Student: The target is the DUF6966 domain-containing protein from Actinomycetes, possibly one domain of it: MTDPDFDARLARLINSLDETVNLLLNHGESHWFKWATSCRAALHNNDAAAFDRALGAFGGMGTFNDLWILRVNGHAVEPDQESTVNERLTELRSLIWDDAMALRHELRASS
The binder is a nanobody, and this is its starting sequence: QVQLVESGGGSVQAGGSLRLSCAASGYLFSILAFGWFRQAPGKEREGVAALSKKDGSTYYADSVKGRFTVSLDNAKNTVYLQMNSLKPEDTALYYCAASTRRGPLTINVENYKYWGQGTQVTVSA

Structure prediction before any mutation:
């Protein structure tokens, strides 16, 4: 990845995290809201551990990767909007994973 | 985005000293080097000093070697240029810059991506 690609990818990761923070807040998901804001704060502090923290949320059951925004789970969402919200959440998860992986890789290669 | 803000410029008599500061803010993950540049009226911008963020090594233009010292406070993300034994020829607008380019430390303008607004240094005879 070239220098321009790094900065563009970092900007996209930050935007994806911002949208994720807003989505989770708007739908009442407080556990993963706290995670998303923690990742964003670490990036603002130039803490490279931010990338490991973000990637660490992607695993099996009970992780961010397993999150569904559903009224039956206590989220603030109408049943007819659940599909659209979760489609966007799935897109955001993919963007965060891809960008965090690539940025971490680039930083390790530069050291 | 990376933002660089210079301060510490001013007027001084020949033989005097000034210390310039450059506060770096924003997302600094890709920054590999900092540089100081200057531009006198009617002249092209020229490199003065550079410092590697990785190992702290420095490089100086021949015209300032032994008189100017560049340093970095990592905790504050602040780069300094200590300017001693100032001459009227040092009068210029001084810029802080940051590089994302891999490779040897350099004071070539084209290797620096982010730039500050500049701070004026005026040295009277």
């Amino acid at each position: 990845m070239t220098d321009p690609d790094f900065d563009a990818r970092l900007a996209r990761l930050i935007n994806s995290l911002d949208e994720t923070v807003n989505l989770l807040l708007n739908h009442g998901e407080s556990h993963w809201f706290k995670w998303a804001t923690s990742c964003r704060a670490a990036l603002h502090n130039n803490d490279a551990a931010a990338f490991d923290r973000a990637l660490g949320a992607f695993g099996g059951m009970g992780t961010f990767n397993d999150l569904w925004i559903l009224r039956v789970n206590g989220h603030a969402v109408e049943p007819d909007q659940e599909s659209t919200v979760n489609e966007r959440l799935t897109e955001l998860r993919s963007l965060i994973w891809d960008d965090a992986m690539a940025l971490r890789h680039e930083l390790r290669a530069s050291s | 985005q990376v933002q660089l803000v210079e301060s510490g410029g001013g007027s001084v008599q020949a033989g005097g000293s000034l210390r310039l500061s450059c506060a770096a803010s924003g997302y600094l993950f890709s920054i590999l080097a900092f540089g100081w540049f200057r531009q006198a009226p009617g002249k092209e911008r020229e490199g003065v000093a550079a410092l590697s963020k990785k190992d702290g090594s420095t490089y100086y233009a021949d015209s300032v070697k032994g008189r100017f010292t560049v340093s970095l406070d990592n905790a504050k993300n602040t780069v300094y240029l200590q300017m001693n034994s100032l001459k009227p020829e040092d009068t210029a607008l001084y810029y802080c810059a940051a590089s994302t380019r891999r490779g040897p430390l350099t004071i070539n303008v084209e290797n620096y991506k982010y730039w500050g607004q500049g701070t004026q240094v005026t040295v009277s005879a």
Where do the two meet?

Tutor: On the target's helices and a nearby loop. Numbers simply run along each chain. Target residues Phe6, Leu10, Ile14, Leu43, Ala48, Phe51 and Leu107 offer a greasy surface, while Asp3, Asp7, Asp47 and Glu106 bring negative charge. The binder's CDR1 lies on the greasy part: Tyr27 and Phe29 pack there, Gly26 and Leu28 hydrogen-bond to target Asn46 through their backbones, and Ser30 reaches Asp7. From CDR3, Arg102 pairs with Glu106, Lys113 pairs with Asp7, and Tyr114 hydrogen-bonds to Asp7. Every structure and every binding effect here is a model's prediction, plausible perhaps, but not a laboratory measurement.

Student: Take Y27Q in CDR1. Tyr27 packs on the target's Leu10, Ile14, Leu43 and His44, and hydrogen-bonds to His44. What happens?

Tutor: The mutant is expected to be a weaker binder, so the parent sequence stays as it is. The model finds no reliable placement for Gln27. Probably a polar, non-aromatic side chain is a poor substitute among greasy neighbors.

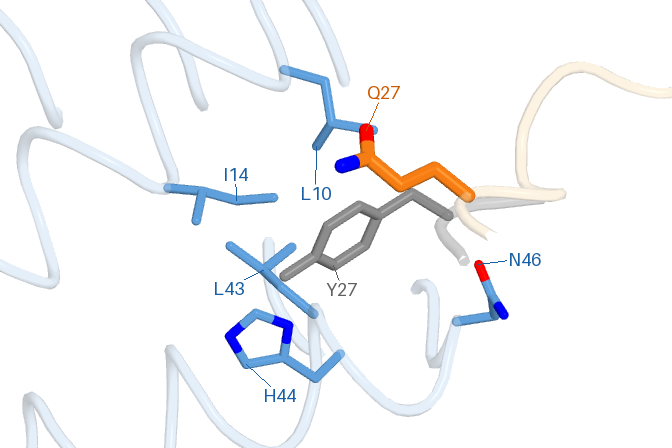
Y27Q, with the old Tyr27 in gray, the new Gln27 in orange, and the target's Leu10, Ile14, Leu43, His44 and Asn46 in blue. These views use one predicted model apiece and draw its polar contacts as dashes; the text follows the consensus of the predictions, so the two can differ.

Student: Next, S30R+R102K+N111D. Ser30 packs on Phe6 and hydrogen-bonds to Asp7, Arg102 pairs with Glu106 and hydrogen-bonds to Ser110, and Asn111 in CDR3 has no steady contact.

Tutor: Predicted affinity is higher, and all three mutations enter the parent sequence. Arg30 now forms salt bridges with both Asp3 and Asp7, and Lys102 keeps the one with Glu106. Asp111 still touches nothing steadily. Lys113 switches from Asp7 to Asp3, and Tyr114 loses its bond to Asp7. The added positive charge beside two aspartates is a likely help, but the three mutations are not separated.

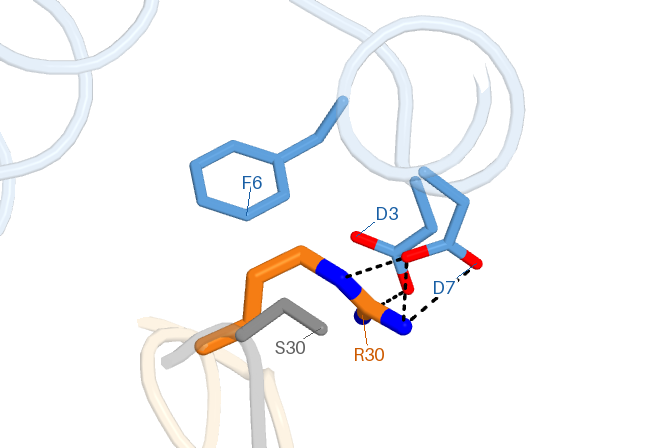
S30R beside the target's Asp3, Phe6 and Asp7.

Student: And T100S+P104D, both in CDR3? Thr100 hydrogen-bonds to the target's Asp3, while Pro104 has no steady contact.

Tutor: This mutant is expected to be a stronger binder again, so both mutations are kept. Ser100 retains the bond to Asp3, Asp104 makes no steady contact, and Phe29 packs on Ala48 once more. Those contacts hardly explain the gain, nor do they show which mutation brings it.

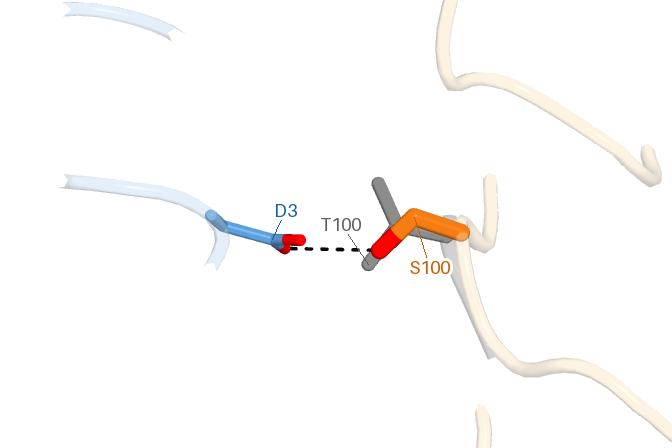
T100S beside the target's Asp3.

Student: Now three neighbors in CDR1: G26Y+Y27P+R30L. They replace Gly26's backbone bond to Asn46, Tyr27's packing on Leu10, Ile14 and Leu43, and Arg30's salt bridges with Asp3 and Asp7.

Tutor: Predicted affinity is much lower, and the parent sequence is unchanged. None of the three new residues gets a dependable position. Losing an aromatic ring and a positive charge together may well hurt, though the shares can't be divided.

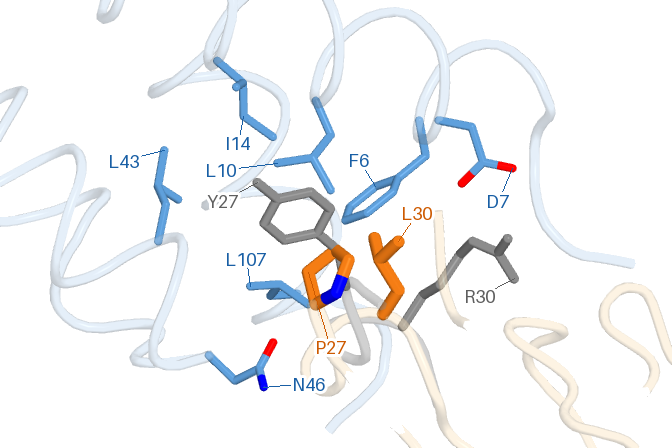
Y27P and R30L, with the target's Phe6, Asp7, Leu10, Ile14, Leu43, Asn46 and Leu107.

Student: What about F29L+R30S+K102R? Phe29 packs on a wide patch from Phe6 to Leu107, Arg30 holds Asp3 and Asp7, and Lys102 pairs with Glu106 and packs on Ser110.

Tutor: A far weaker binder is expected, so nothing is carried forward. The model is unsure where all three replacements sit. Serine cannot supply arginine's charge beside the aspartates, which is one plausible cause among three.

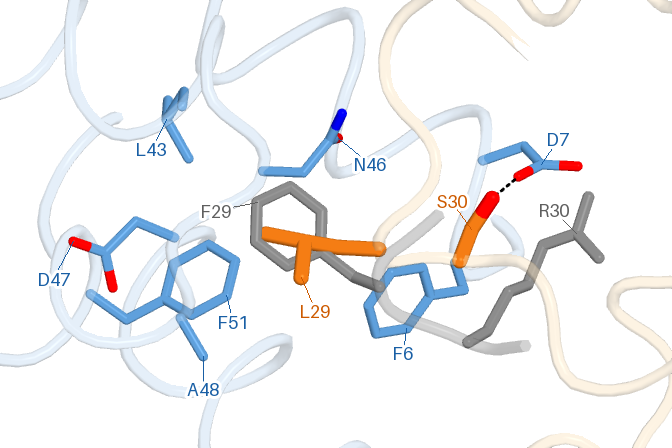
F29L and R30S near the target's Phe6, Asp7, Leu43, Asn46, Asp47, Ala48 and Phe51.

Student: Then G26A+Y27H+S100T. Gly26 has its backbone bond to Asn46, Tyr27 its greasy packing, and Ser100 its hydrogen bond to Asp3.

Tutor: The prediction drops sharply, to a much weaker binder, and the parent sequence stands. No new residue is placed with confidence. Histidine is aromatic but smaller and more polar than tyrosine, perhaps a worse match for Leu10, Ile14 and Leu43. The trio leaves that unproven.

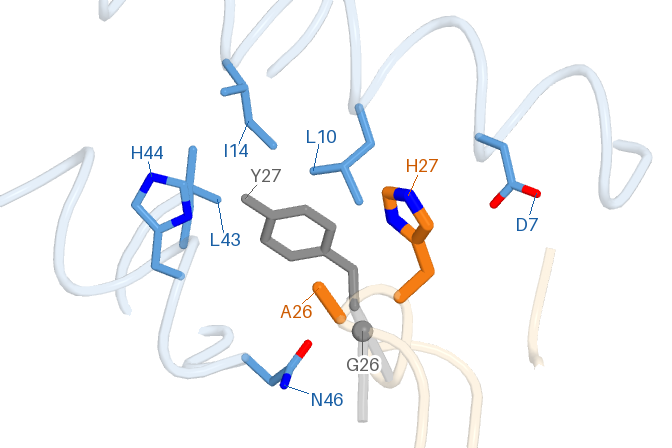
G26A and Y27H with the target's Asp7, Leu10, Ile14, Leu43, His44 and Asn46.

Student: How does G26I+L28I+R30M fare? Gly26 and Leu28 both bond to Asn46 through their backbones, Leu28 also packs on it, and Arg30 makes its two salt bridges.

Tutor: Badly: predicted affinity is far lower, and the parent sequence remains. The model cannot settle any of the three. Methionine is uncharged, so it cannot pair with Asp3 and Asp7, but the other two mutations may matter as much.

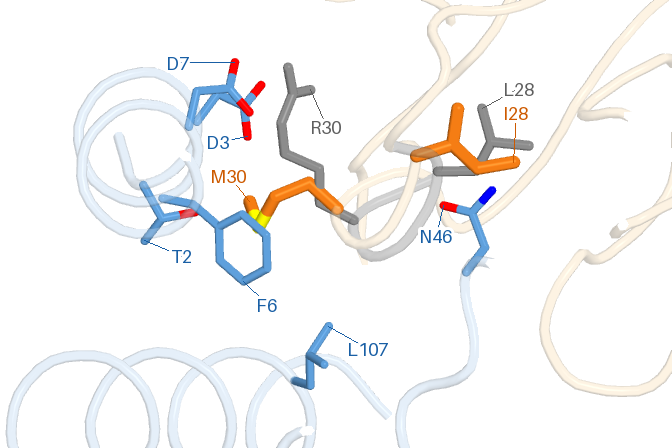
L28I and R30M with the target's Thr2, Asp3, Phe6, Asp7, Asn46 and Leu107.

Student: And G26S+L28F+K54I? The first two positions contact Asn46 as before, and Lys54, in CDR2, packs on the target's Ser111.

Tutor: Again a much weaker binder is expected, and the mutant is dropped. All three new residues lack a trustworthy position. With no contacts to compare, the cause stays open.

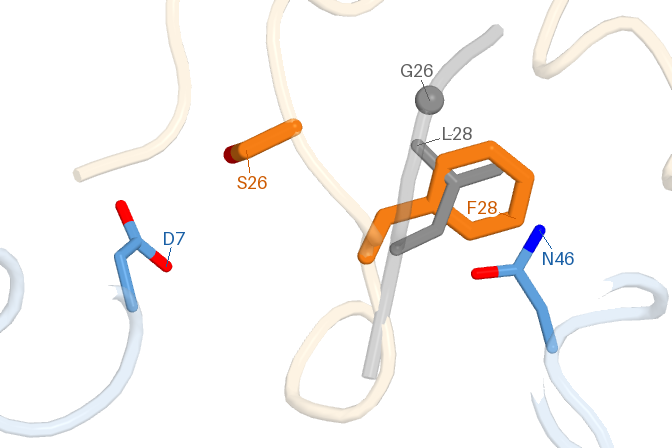
G26S and L28F with the target's Asp7 and Asn46.

Student: L32K+A33H+K113S mixes two loops. Leu32 only grazes the target's Ser110, and neither Ala33 nor Lys113 has a steady contact.

Tutor: The mutant is expected to be a weaker binder, so the parent sequence holds. Yet contacts appear: the Lys32 side chain hydrogen-bonds to the backbone of Ser110, and Ser113 bonds to Asp3. His33 touches nothing steadily. Meanwhile Arg30 trades Asp7 for Glu106, and Lys102 loses Glu106. That reshuffled charge pairing may be the cost.

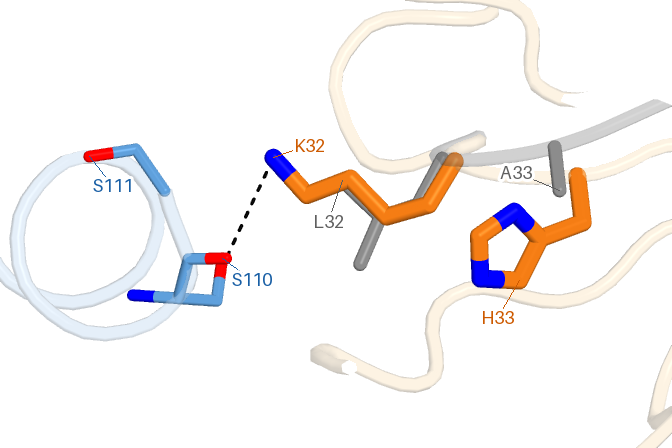
L32K and A33H beside the target's Ser110 and Ser111.

Student: Try R30Y+K54R. Arg30 packs on Asp3 and Phe6 and pairs with Asp3 and Asp7; Lys54 packs on Ser111.

Tutor: Predicted affinity is much lower, and neither mutation is kept. Both residues are left without a clear position. Tyrosine brings a ring but no positive charge for the aspartates, a likely though not isolated reason.

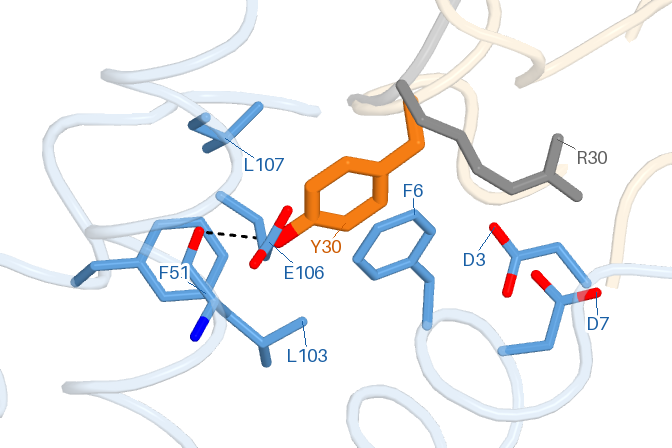
R30Y near the target's Asp3, Phe6, Asp7, Phe51, Leu103, Glu106 and Leu107.

Student: Here is a single mutation, G26W. Gly26 offers only its backbone bond to Asn46.

Tutor: On its own it makes the mutant a far weaker binder by prediction, so glycine stays. Trp26 hydrogen-bonds to Asp7 instead of Asn46, and Lys102 gives up Glu106 for the backbone of Ala109. Glycine has no side chain, so the spot may simply lack room for one.

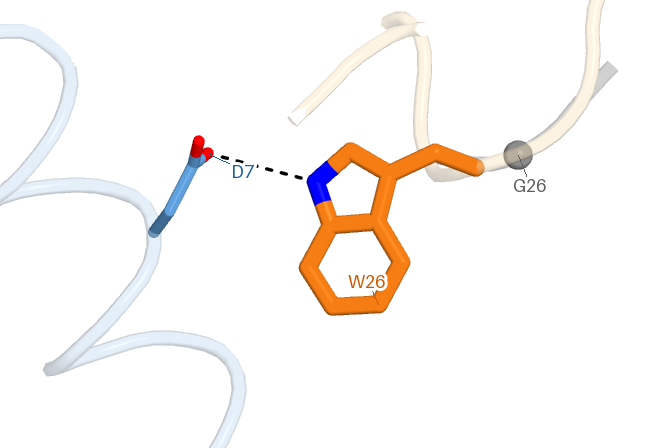
G26W beside the target's Asp7.

Student: What of G26R+L32F+Y114L? Gly26 bonds to Asn46, Leu32 grazes Ser110, and Tyr114 grazes Asp3.

Tutor: Another large predicted loss, and the parent sequence is untouched. The model commits to no position for any of them. G26R may be to blame, given how G26W fares, but this mutant can't confirm it.

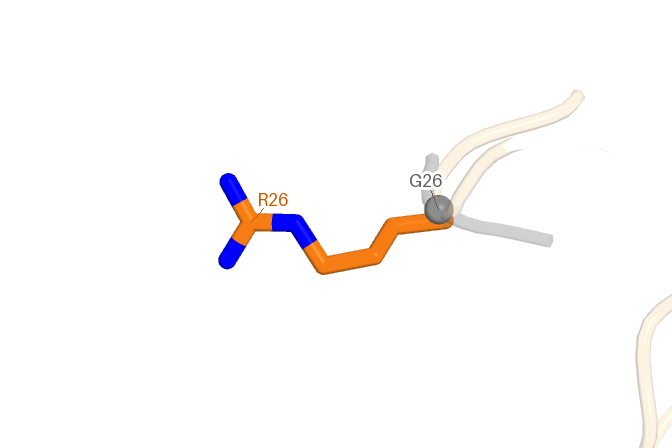
G26R, with no target residue close enough to be drawn.

Student: Does K113S do better alone? Lys113 has no steady contact in the parent sequence.

Tutor: No, it is still expected to be a weaker binder, and lysine is retained. Ser113 does gain a hydrogen bond to Asp3, while Arg30 again leaves Asp7 for Glu106. Removing a positive charge near an acidic patch may cost more than the new bond returns.

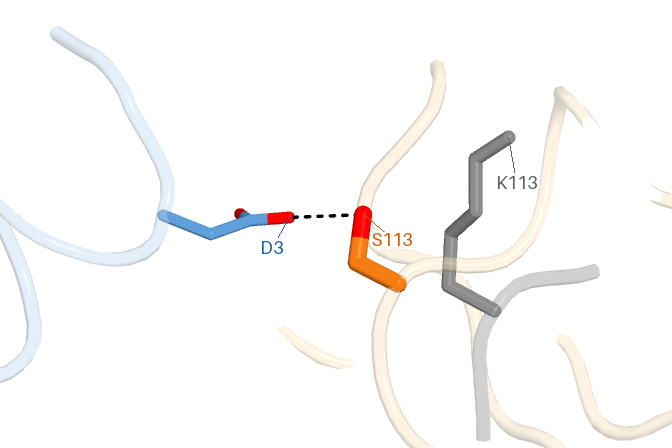
K113S beside the target's Asp3.

Student: And F29L alone? Phe29 packs on Phe6, Leu10, Leu43, Asn46, Asp47, Ala48, Phe51 and Leu107.

Tutor: Predicted affinity is lower, so Phe29 remains. Leu29 still reaches Phe6, Asn46, Ala48, Phe51 and Leu107, but misses the rest, and Tyr27 loses Ile14 and Leu43. The smaller, non-aromatic side chain probably fills the greasy patch less well.

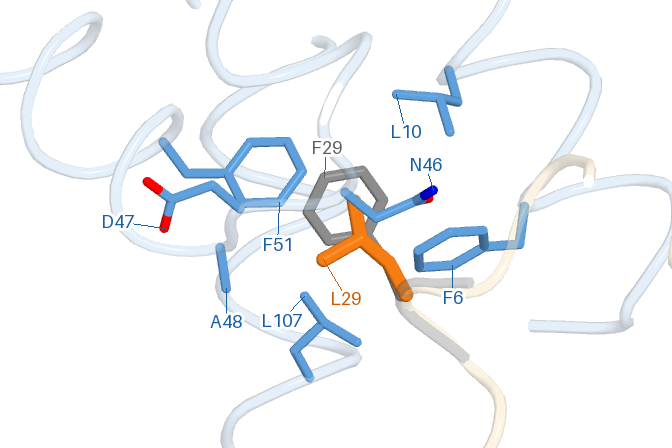
F29L among the target's Phe6, Leu10, Asn46, Asp47, Ala48, Phe51 and Leu107.

Student: Suppose Y114I joins it, giving F29L+Y114I. Tyr114 only grazes Asp3.

Tutor: Then the mutant is expected to bind about as well as the parent sequence, which is kept. Leu29 covers Phe6, Leu10, Asn46, Ala48 and Phe51, and Ile114 has no steady contact. Since F29L alone is weaker, Y114I seems to offset the loss, though the contacts don't show how.

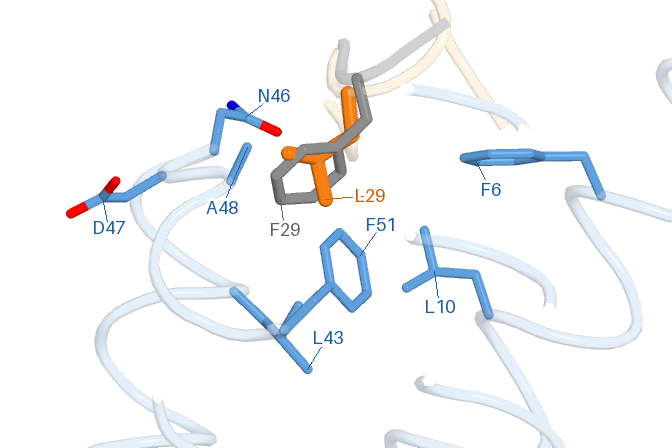
F29L, from the mutant with Y114I, among the target's Phe6, Leu10, Leu43, Asn46, Asp47, Ala48 and Phe51.

Student: F29I+K102R, then: Phe29 with its broad packing, and Lys102 with Glu106 and Ser110.

Tutor: A much weaker binder is predicted, and both mutations are discarded. Neither residue is placed reliably. Isoleucine, like leucine, lacks the aromatic ring, which may contribute, but the part played by K102R is unknown.

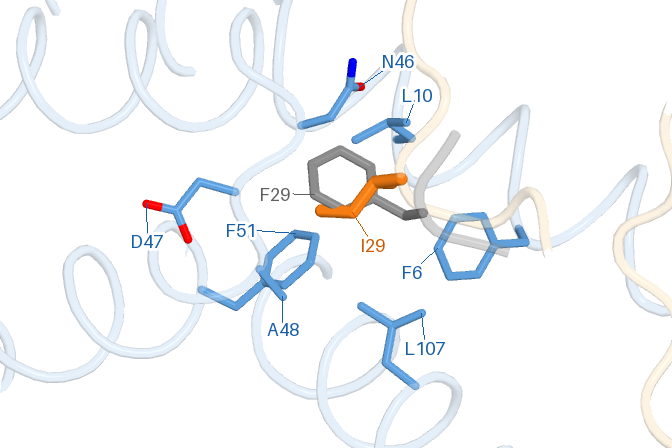
F29I near the target's Phe6, Leu10, Asn46, Asp47, Ala48, Phe51 and Leu107.

Student: Last, Y114E, replacing the tyrosine that grazes Asp3.

Tutor: Predicted affinity is higher, and the mutation joins the parent sequence. Surprisingly, Glu114 sits close to Asp3, a like charge, and Ser100 loses its bond to Asp3. The contacts don't explain the gain.

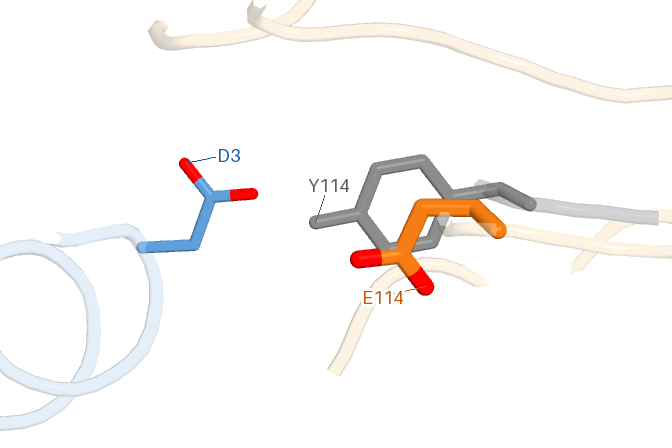
Y114E beside the target's Asp3.

Student: So which sequence is best overall?

Tutor: The one carrying S30R, T100S, R102K, P104D, N111D and Y114E. It is expected to be a far stronger binder than the start, with moderate confidence in the modelled interface: QVQLVESGGGSVQAGGSLRLSCAASGYLFRILAFGWFRQAPGKEREGVAALSKKDGSTYYADSVKGRFTVSLDNAKNTVYLQMNSLKPEDTALYYCAASSRKGDLTINVEDYKEWGQGTQVTVSA

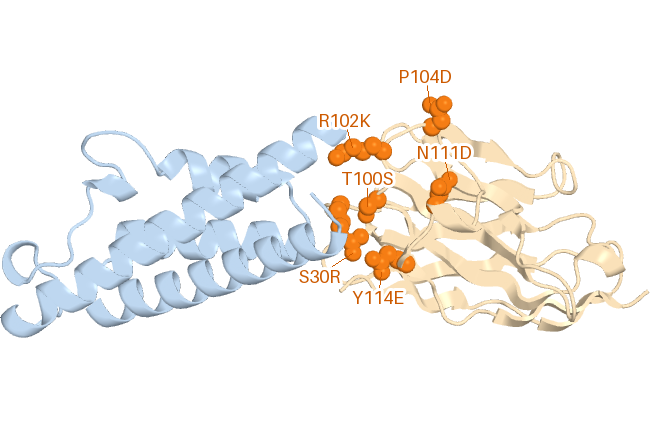
The whole final complex, target in pale blue and binder in pale orange, with the side chains that differ from the start as orange spheres.

Student: What, then, does this target want from a binder?

Tutor: The predictions favor a CDR1 that is aromatic in the middle and positive at its edge. Keep Tyr27 and Phe29 on the greasy patch: Y27Q and F29L each weaken the prediction alone. Keep Gly26 bare, since G26W alone is very costly and every other replacement there sits in a failing mutant. Leu28 looks worth keeping too, but its replacements are never tested alone.

Place arginine at 30, facing Asp3 and Asp7. It arrives with other mutations, and serine, leucine, methionine and tyrosine there appear only in losing combinations, so the support is good but indirect. Keep a positive residue at 102 for Glu106; whether lysine truly beats arginine is unresolved. Keep Lys113 even without a steady contact. At 114, glutamate is favored for reasons the contacts don't reveal. Above all, avoid polar or shrunken side chains on the greasy patch, and avoid giving up positive charge near the acidic residues.